Side-chain swaps in a nanobody against a SiaC family protein

The starting design is a 125-residue nanobody that sits against a largely helical surface of a bacterial SiaC family regulatory phosphoprotein domain-containing protein. Every verdict on binding here comes from a computed prediction, as does every structure, and nothing is measured.

Target sequence: MAHLDIPQTASTPLISFDPEVKKLRISGESYPENSFAFYAPVLAWLKQYLQDNRQLTIAITITYMNSSSTKCMLDLLDIMEDAYGRSANVSITWYYDLENPRSFELAEEFCEEVSFPFEIAALNK

Starting nanobody: QVQLVESGGGLVQPGGSLRLSCAASGFIFSDKRINWVRQPPGKGLEWVSDINRKGGRILYADSVEGRFTIIRDNDKKMVYLQMTSLKTEDTAVYYCARGRGQPDGGQVNIGLKYEGQGTQVTVSS

Computed backbone of the complex, before any changes:
Amino acid sequence: MAHLDIPQTASTPLISFDPEVKKLRISGESYPENSFAFYAPVLAWLKQYLQDNRQLTIAITITYMNSSSTKCMLDLLDIMEDAYGRSANVSITWYYDLENPRSFELAEEFCEEVSFPFEIAALNK
Amino acid sequence: QVQLVESGGGLVQPGGSLRLSCAASGFIFSDKRINWVRQPPGKGLEWVSDINRKGGRILYADSVEGRFTIIRDNDKKMVYLQMTSLKTEDTAVYYCARGRGQPDGGQVNIGLKYEGQGTQVTVSS
């Protein structure tokens, strides 16, 4: 069983995989000083996971990303897209807060980059 | 098979301009994000810019934002990097690469696969 569990900090998101439901959660804000170092283990995990597994859902609740984090997220989406092109059952659900329109704008921008199922869902208040 | 051929480098004084070109072949160009990365003398690779499949979403490293412009032409299978206000710290070998992974680091850095020979940019009085 692959394991990935990175606790949230003020500047980096929680990243946690639940193997029972095959769901990866990413939540918080992302502006680490070195986004590439922070995301390297996540991208390595994802690539290895999708070589061995054909099913993954990613649930995202991100309110802010700096430019280097956005580049890393686009790299993550490319890995998902490659798996989808090999017929893997992959998808993203992006949750946004109605009081934070920037999170919705981020989701729309990322949604345009992918061909696999990408749902944008409001957090109810 | 896959080729990315960089050109347009040269010697320029601080404050000058150069336009780099990247000619792509051997893969479906319109399906890939393209990056510019650079290797300063005696240092590792440094990410510079990323452009999405259709050219509508562009990212820059903080150190070059406002001075560099990335452009792609999917019909000609070309990517360009227009550099202005060049500084001595911009001296490096510049490569274009398919977007995924980080410029340095382990397994995640696979996006540098099939990079060309690069093009030398030297900014010096």

Numbering runs sequentially along each chain, not by an antibody scheme. From the binder's CDR1 loop, Arg33 forms salt bridges with target Asp75 and Asp78. In CDR2, Arg53 pairs with target Asp78 and Glu113, and Arg57 with target Glu109 and Glu113. Binder Asn35, Trp47, Asp50 and Leu59 surround target Lys71. Later in the binder chain, Arg100 lies near target Lys47 and Val108 rests on target Ala44.

Does threonine in place of binder Leu59, with glutamate in place of Val108, raise, lower or preserve predicted binding? It lowers it. Leu59 lies against target Thr70 and Lys71, and Val108 against target Ala44. Shortening one greasy side chain and charging the other may spoil that packing, but the variant cannot be placed reliably, so its contacts are unknown.

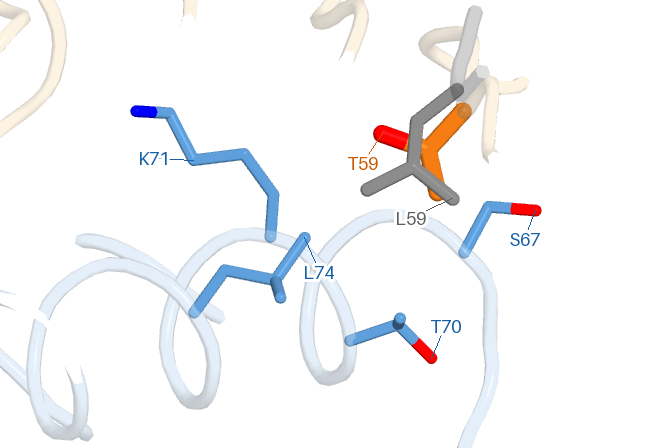
Threonine in place of Leu59, with the old side chain gray, the new one orange, and target Ser67, Thr70, Lys71 and Leu74 blue. In every panel, a dashed line is a polar contact in that particular model; some don't hold up in repeat predictions, and the text doesn't count them.

Will glutamate in place of binder Leu59 and histidine in place of Gly99 let the binder engage the target more strongly? No, less strongly, by prediction. Glutamate could in principle pair with target Lys71, but it sacrifices leucine's nonpolar surface, while histidine adds bulk where glycine only grazes target Asp78. No dependable pose emerges to show which matters.

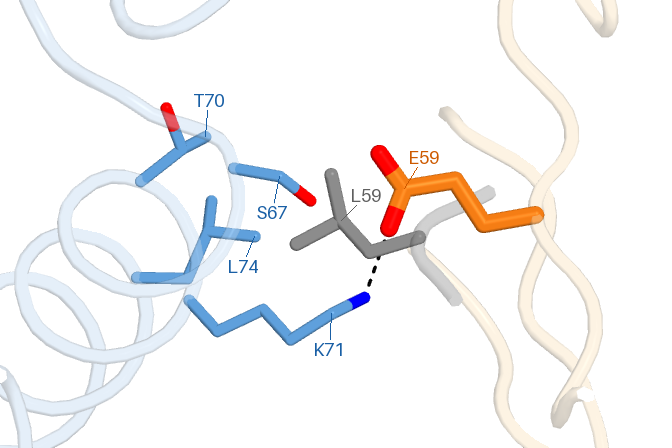
Glutamate in place of Leu59, with target Ser67, Thr70, Lys71 and Leu74.

What is the expected affinity change with tyrosine in place of binder Gln102 and isoleucine in place of Val108? A decrease. Gln102 has no lasting contact in the starting design, and isoleucine is only a little larger than the valine on target Ala44. With the variant's placement uncertain, the contacts do not explain the loss.

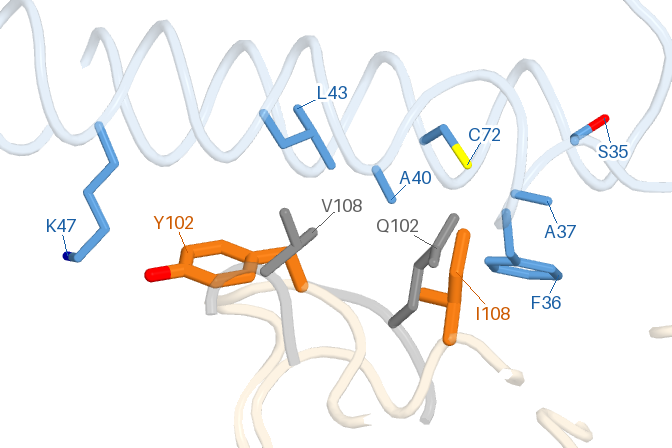
Tyrosine in place of Gln102 and isoleucine in place of Val108, overlaid on the earlier pose with target Phe36, Ala40, Leu43 and Lys47.

A quick check on tyrosine in place of binder Arg53 and valine in place of Gly99: gain, loss or wash? A predicted loss. Neutral tyrosine cannot reproduce arginine's salt bridges to target Asp78 and Glu113, and valine restricts a backbone that glycine leaves flexible. Either could explain why the variant finds no convincing fit.

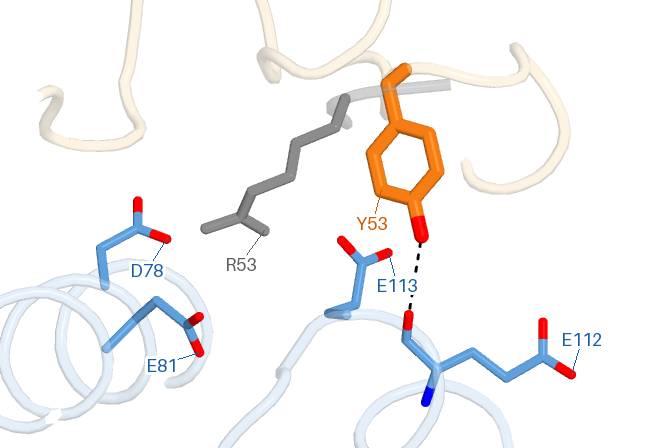
Tyrosine in place of Arg53, with target Asp78, Glu81, Glu112 and Glu113.

Is modelled binding raised, lowered or preserved by asparagine in place of binder Arg57 and lysine in place of Gly101? It is lowered. Arg57 pairs with two target glutamates and hydrogen-bonds to the backbone of one, Glu109, whereas asparagine lacks its charge and reach. Lysine adds a long side chain where glycine brushes target Asp75. The new contacts are unresolved, and both swaps remain suspects.

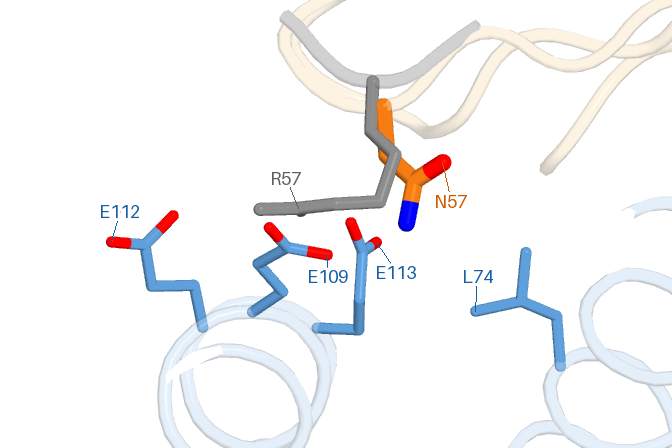
Asparagine in place of Arg57, overlaid on the earlier pose with target Leu74, Glu109, Glu112 and Glu113.

Will serine in place of binder Asn52 and alanine in place of Gly101 make the binder hold more strongly? No, about as strongly in the prediction. In CDR2, serine gives up asparagine's hydrogen bond to target Glu113, and alanine, like glycine, hardly reaches target Asp75. Binder Arg33 gains a hydrogen bond to the backbone of target Leu74, which may compensate. Neither swap is kept.

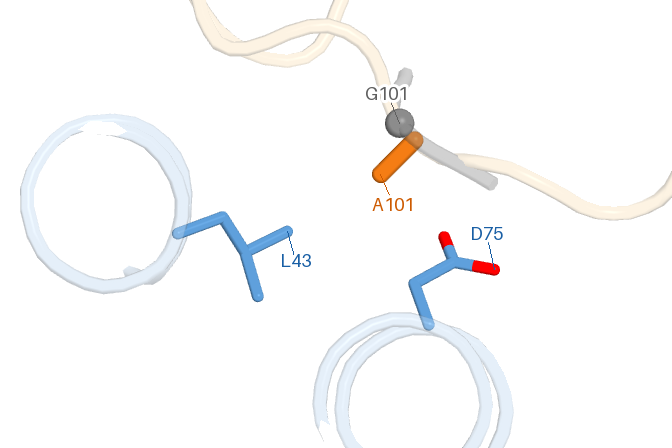
Alanine in place of Gly101, with target Leu43 and Asp75.

What affinity change is expected from histidine in place of both binder Arg33 and Leu59? A decrease. Shorter and mostly neutral, histidine is probably a poor substitute for an arginine that bridges target Asp75 and Asp78 while leaning on Leu74. Leucine's packing against target Thr70 and Lys71 is also at risk, though the variant has no trustworthy pose to inspect.

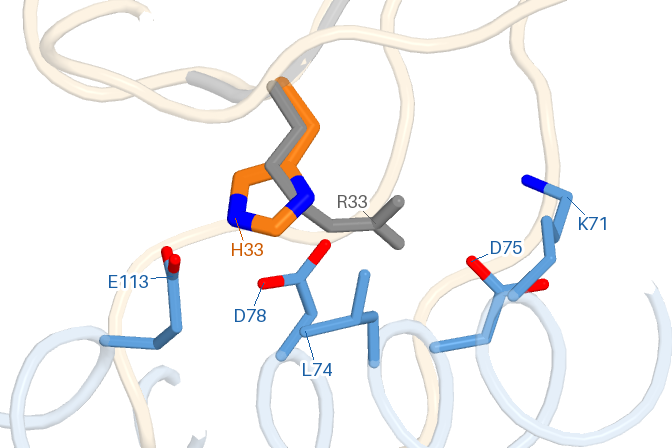
Histidine in place of Arg33, overlaid on the earlier pose with target Lys71, Leu74, Asp75 and Asp78.

Histidine in place of binder Arg100 and asparagine in place of Gly101: gain, loss or wash? A large predicted gain. Arg100 holds a positive charge close to another, target Lys47, whereas histidine settles against target Asp75 and Ile79. Asparagine meets target Asp78, where glycine offered almost no contact. Less repulsion and more packing plausibly both help, but their shares cannot be separated. This variant replaces the starting design as the current lead.

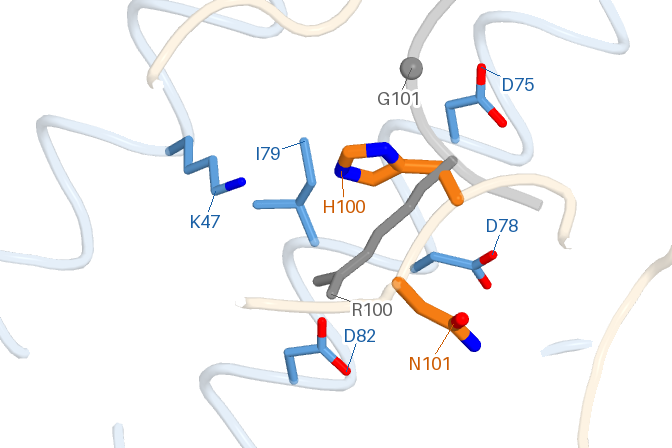
Histidine in place of Arg100 and asparagine in place of Gly101, with target Lys47, Asp75, Asp78, Ile79 and Asp82.

Does arginine in place of binder Asn35, with glutamine in place of Asp50, raise, lower or preserve predicted binding? It lowers it sharply. In the current lead, Asn35 of CDR1 hydrogen-bonds to target Lys71, and Asp50 of CDR2 lightly touches it. Adding a positive charge and removing a negative one likely makes this spot hostile to the lysine, although no reliable pose confirms it.

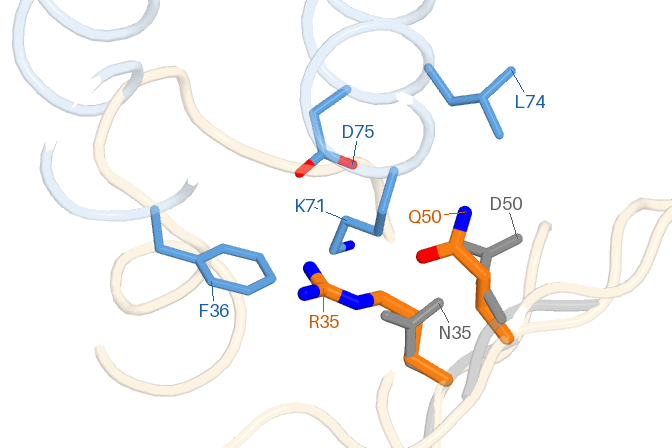
Arginine in place of Asn35 and glutamine in place of Asp50, overlaid on the earlier pose with target Phe36, Lys71, Leu74 and Asp75.

Will threonine in place of binder Ile58 and glutamate in place of Ile110 let the binder engage more strongly? Yes, more strongly, as modelled. Position 58, in CDR2, makes no persistent contact either way. Ile110 lies against target Leu43 and Lys47, glutamate finds no regular partner, and binder Arg53 loses its salt bridge to target Glu113. These contacts do not explain the improvement. Both swaps join His100 and Asn101 in the current lead.

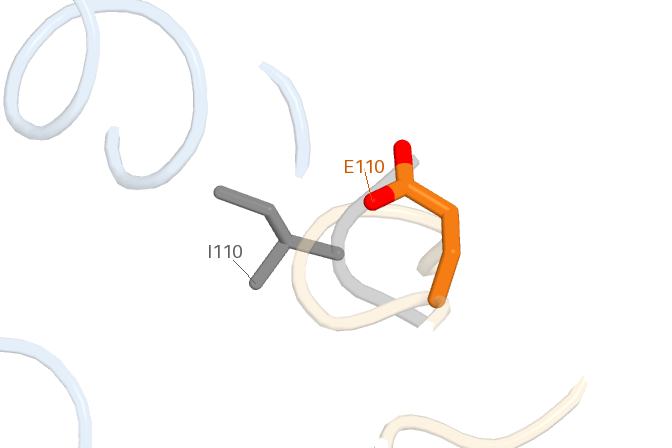
Glutamate in place of Ile110, with the old binder overlaid on the new pose.

What is the expected affinity change with lysine in place of binder Arg33 and arginine in place of Gly105? A large decrease. Lysine keeps the charge but lacks the broad, forked tip that may let arginine hold target Asp75 and Asp78 together. Gly105 has no stable contact, yet arginine there could disturb the local backbone. The variant's position is too uncertain to decide between them.

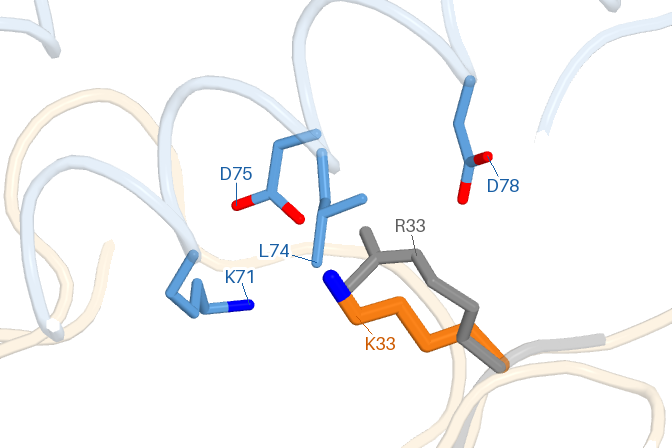
Lysine in place of Arg33, overlaid on the earlier pose with target Lys71, Leu74, Asp75 and Asp78.

A quick check on lysine in place of binder Asn52 and leucine in place of Gly105: gain, loss or wash? A heavy predicted loss. Lysine turns a hydrogen bond with target Glu113 into a salt bridge, and position 105 still has no steady partner. Those contacts do not account for the drop, which might reflect crowding of positive charges in CDR2 or the loss of glycine's flexibility.

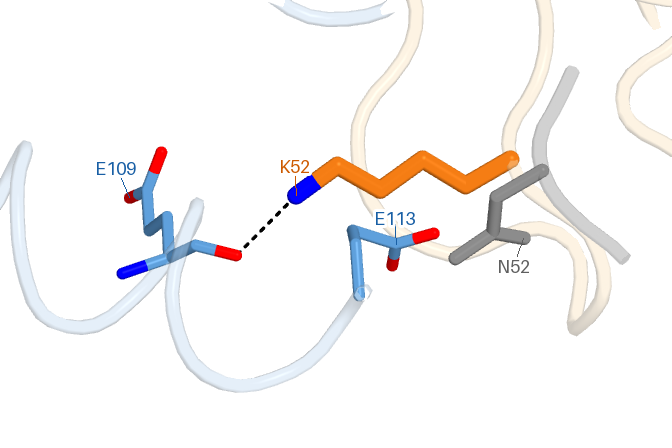
Lysine in place of Asn52, with target Glu109 and Glu113.

Is computed binding raised, lowered or preserved by lysine in place of binder Arg53 and arginine in place of Asn101? It is lowered. Lysine loses the salt bridge to target Asp78 and only skims Glu113. At binder position 101, a backbone hydrogen bond to target Lys71 fades to a glancing touch, perhaps because arginine and lysine repel. Either loss could contribute.

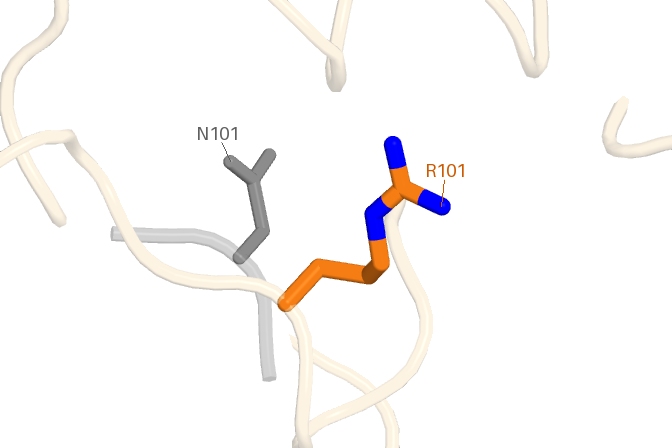
Arginine in place of binder Asn101.

Will serine in place of both binder Gln102 and Gly105 make the binder engage more strongly? No, about as strongly, by prediction. In the current lead Gln102 hydrogen-bonds to target Asp75, while neither serine keeps a contact. The binder shifts and its His100 gains packing against target Ile79, possibly offsetting the lost bond. The lead is unchanged.

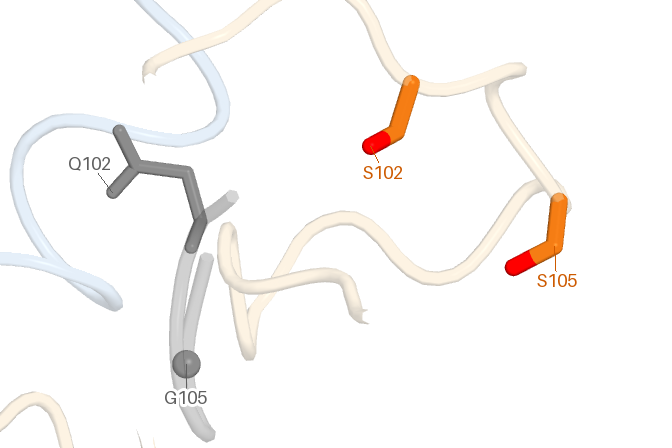
Serine in place of Gln102 and Gly105, with the old binder overlaid on the new pose.

What affinity change is expected from lysine in place of binder His100 and leucine in place of Asp104? A large decrease. Lysine retains histidine's contact with target Asp78 and adds a salt bridge to Asp82, while binder Arg53 regains target Glu113. Leucine just grazes target Phe36 from a previously unengaged position. However, the backbone of binder Gly99 loses its hydrogen bond to target Lys71, which may matter more than the added charge pairs.

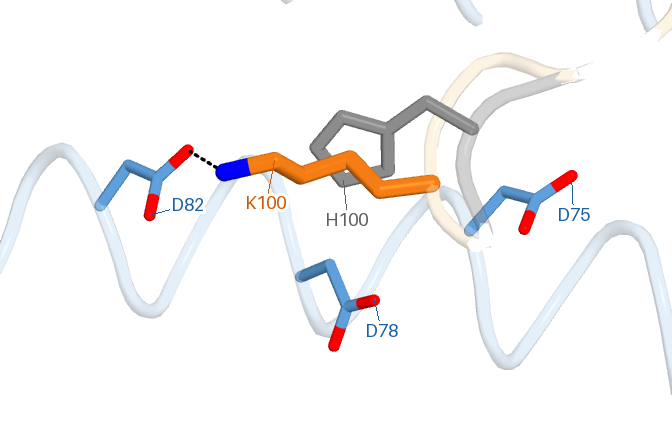
Lysine in place of His100, with target Asp75, Asp78 and Asp82.

Arginine in place of binder His100 and serine in place of Gln102: gain, loss or wash? A predicted loss. Position 100 moves its packing from target Asp78 to Asp75, and serine drops glutamine's hydrogen bond to that same Asp75. Since Ser102 is tolerated alongside Ser105, suspicion falls on arginine, which may fit less well than a compact ring.

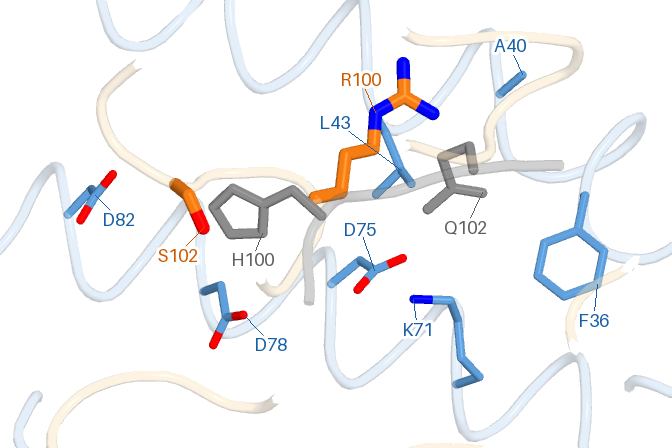
Arginine in place of His100 and serine in place of Gln102, with target Phe36, Lys71, Asp75, Asp78 and Asp82.

Does tryptophan in place of binder Asn35, with lysine in place of Gln102, raise, lower or preserve predicted binding? It lowers it greatly. Tryptophan presses against target Lys71 without asparagine's hydrogen bond, and lysine loses glutamine's bond to target Asp75. The binder shifts, and its Gly99 also lets go of Lys71. New contacts, including salt bridges from binder Asp50 to target Lys71 and binder Arg57 to target Glu112, apparently cannot make up the difference.

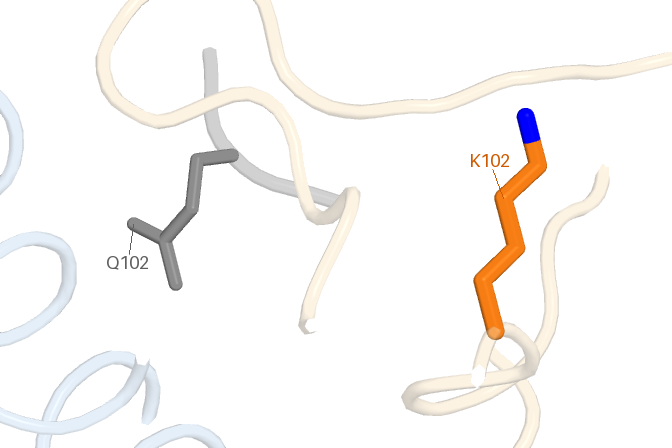
Lysine in place of Gln102, with the old binder overlaid on the new pose.

Will tyrosine in place of binder Asp50 and aspartate in place of Gly99 let the binder engage more strongly? No, far less strongly in the prediction. Tyrosine makes fuller contact with target Lys71 and Leu74. Aspartate trades glycine's backbone hydrogen bond to Lys71 for a salt bridge, but sits near the like charge of target Asp75. Binder Asn35 and Asn52 lose their hydrogen bonds, and Arg33 its packing against target Leu74, suggesting that added bulk and charge disrupt the surrounding fit.

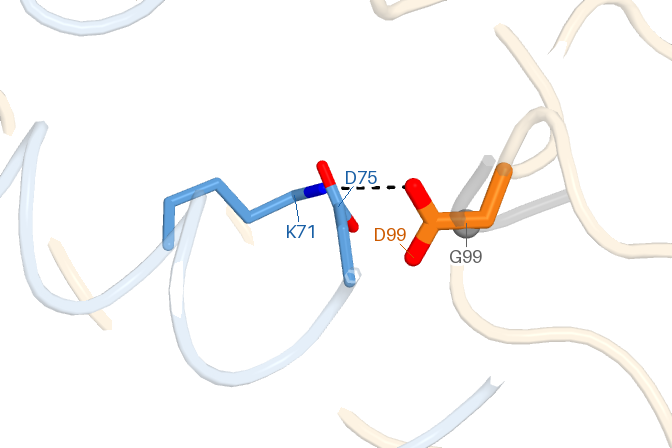
Aspartate in place of Gly99, with target Lys71 and Asp75.

The best design overall is the current lead, carrying Thr58, His100, Asn101 and Glu110, and its predicted binding is far better than that of the starting design.

Final nanobody: QVQLVESGGGLVQPGGSLRLSCAASGFIFSDKRINWVRQPPGKGLEWVSDINRKGGRTLYADSVEGRFTIIRDNDKKMVYLQMTSLKTEDTAVYYCARGHNQPDGGQVNEGLKYEGQGTQVTVSS

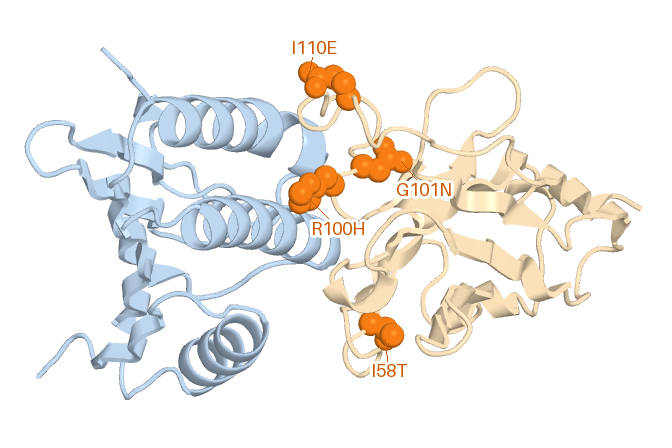
The final complex, with the target pale blue, the binder pale orange and the side chains that differ from the start as orange spheres.

The predictions favor a binder that meets the target's acidic helices with arginines: Arg33 for target Asp75 and Asp78, Arg53 for Asp78, and Arg57 for Glu109 and Glu113. Every variant replacing one fares worse, even with lysine, although each carries a second swap. Around target Lys71, they favor hydrogen bonds from binder Asn35 and the backbones of Gly99 and Asn101, flanked by nonpolar Trp47 and Leu59. At binder position 100, histidine against target Asp78 appears preferable to lysine or arginine.

Binder Tyr60 adds a backbone hydrogen bond to target Ser67, while binder Pro103 and Val108 cover target Phe36 and Ala40. The hydrogen bonds of binder Asn52 and Gln102 seem more negotiable, since each gives way to serine in a variant that holds level. The predictions argue against bulk at binder positions 35, 50 and 99, against polar replacements for Leu59, and against adding salt bridges at the expense of the hydrogen bonds around target Lys71.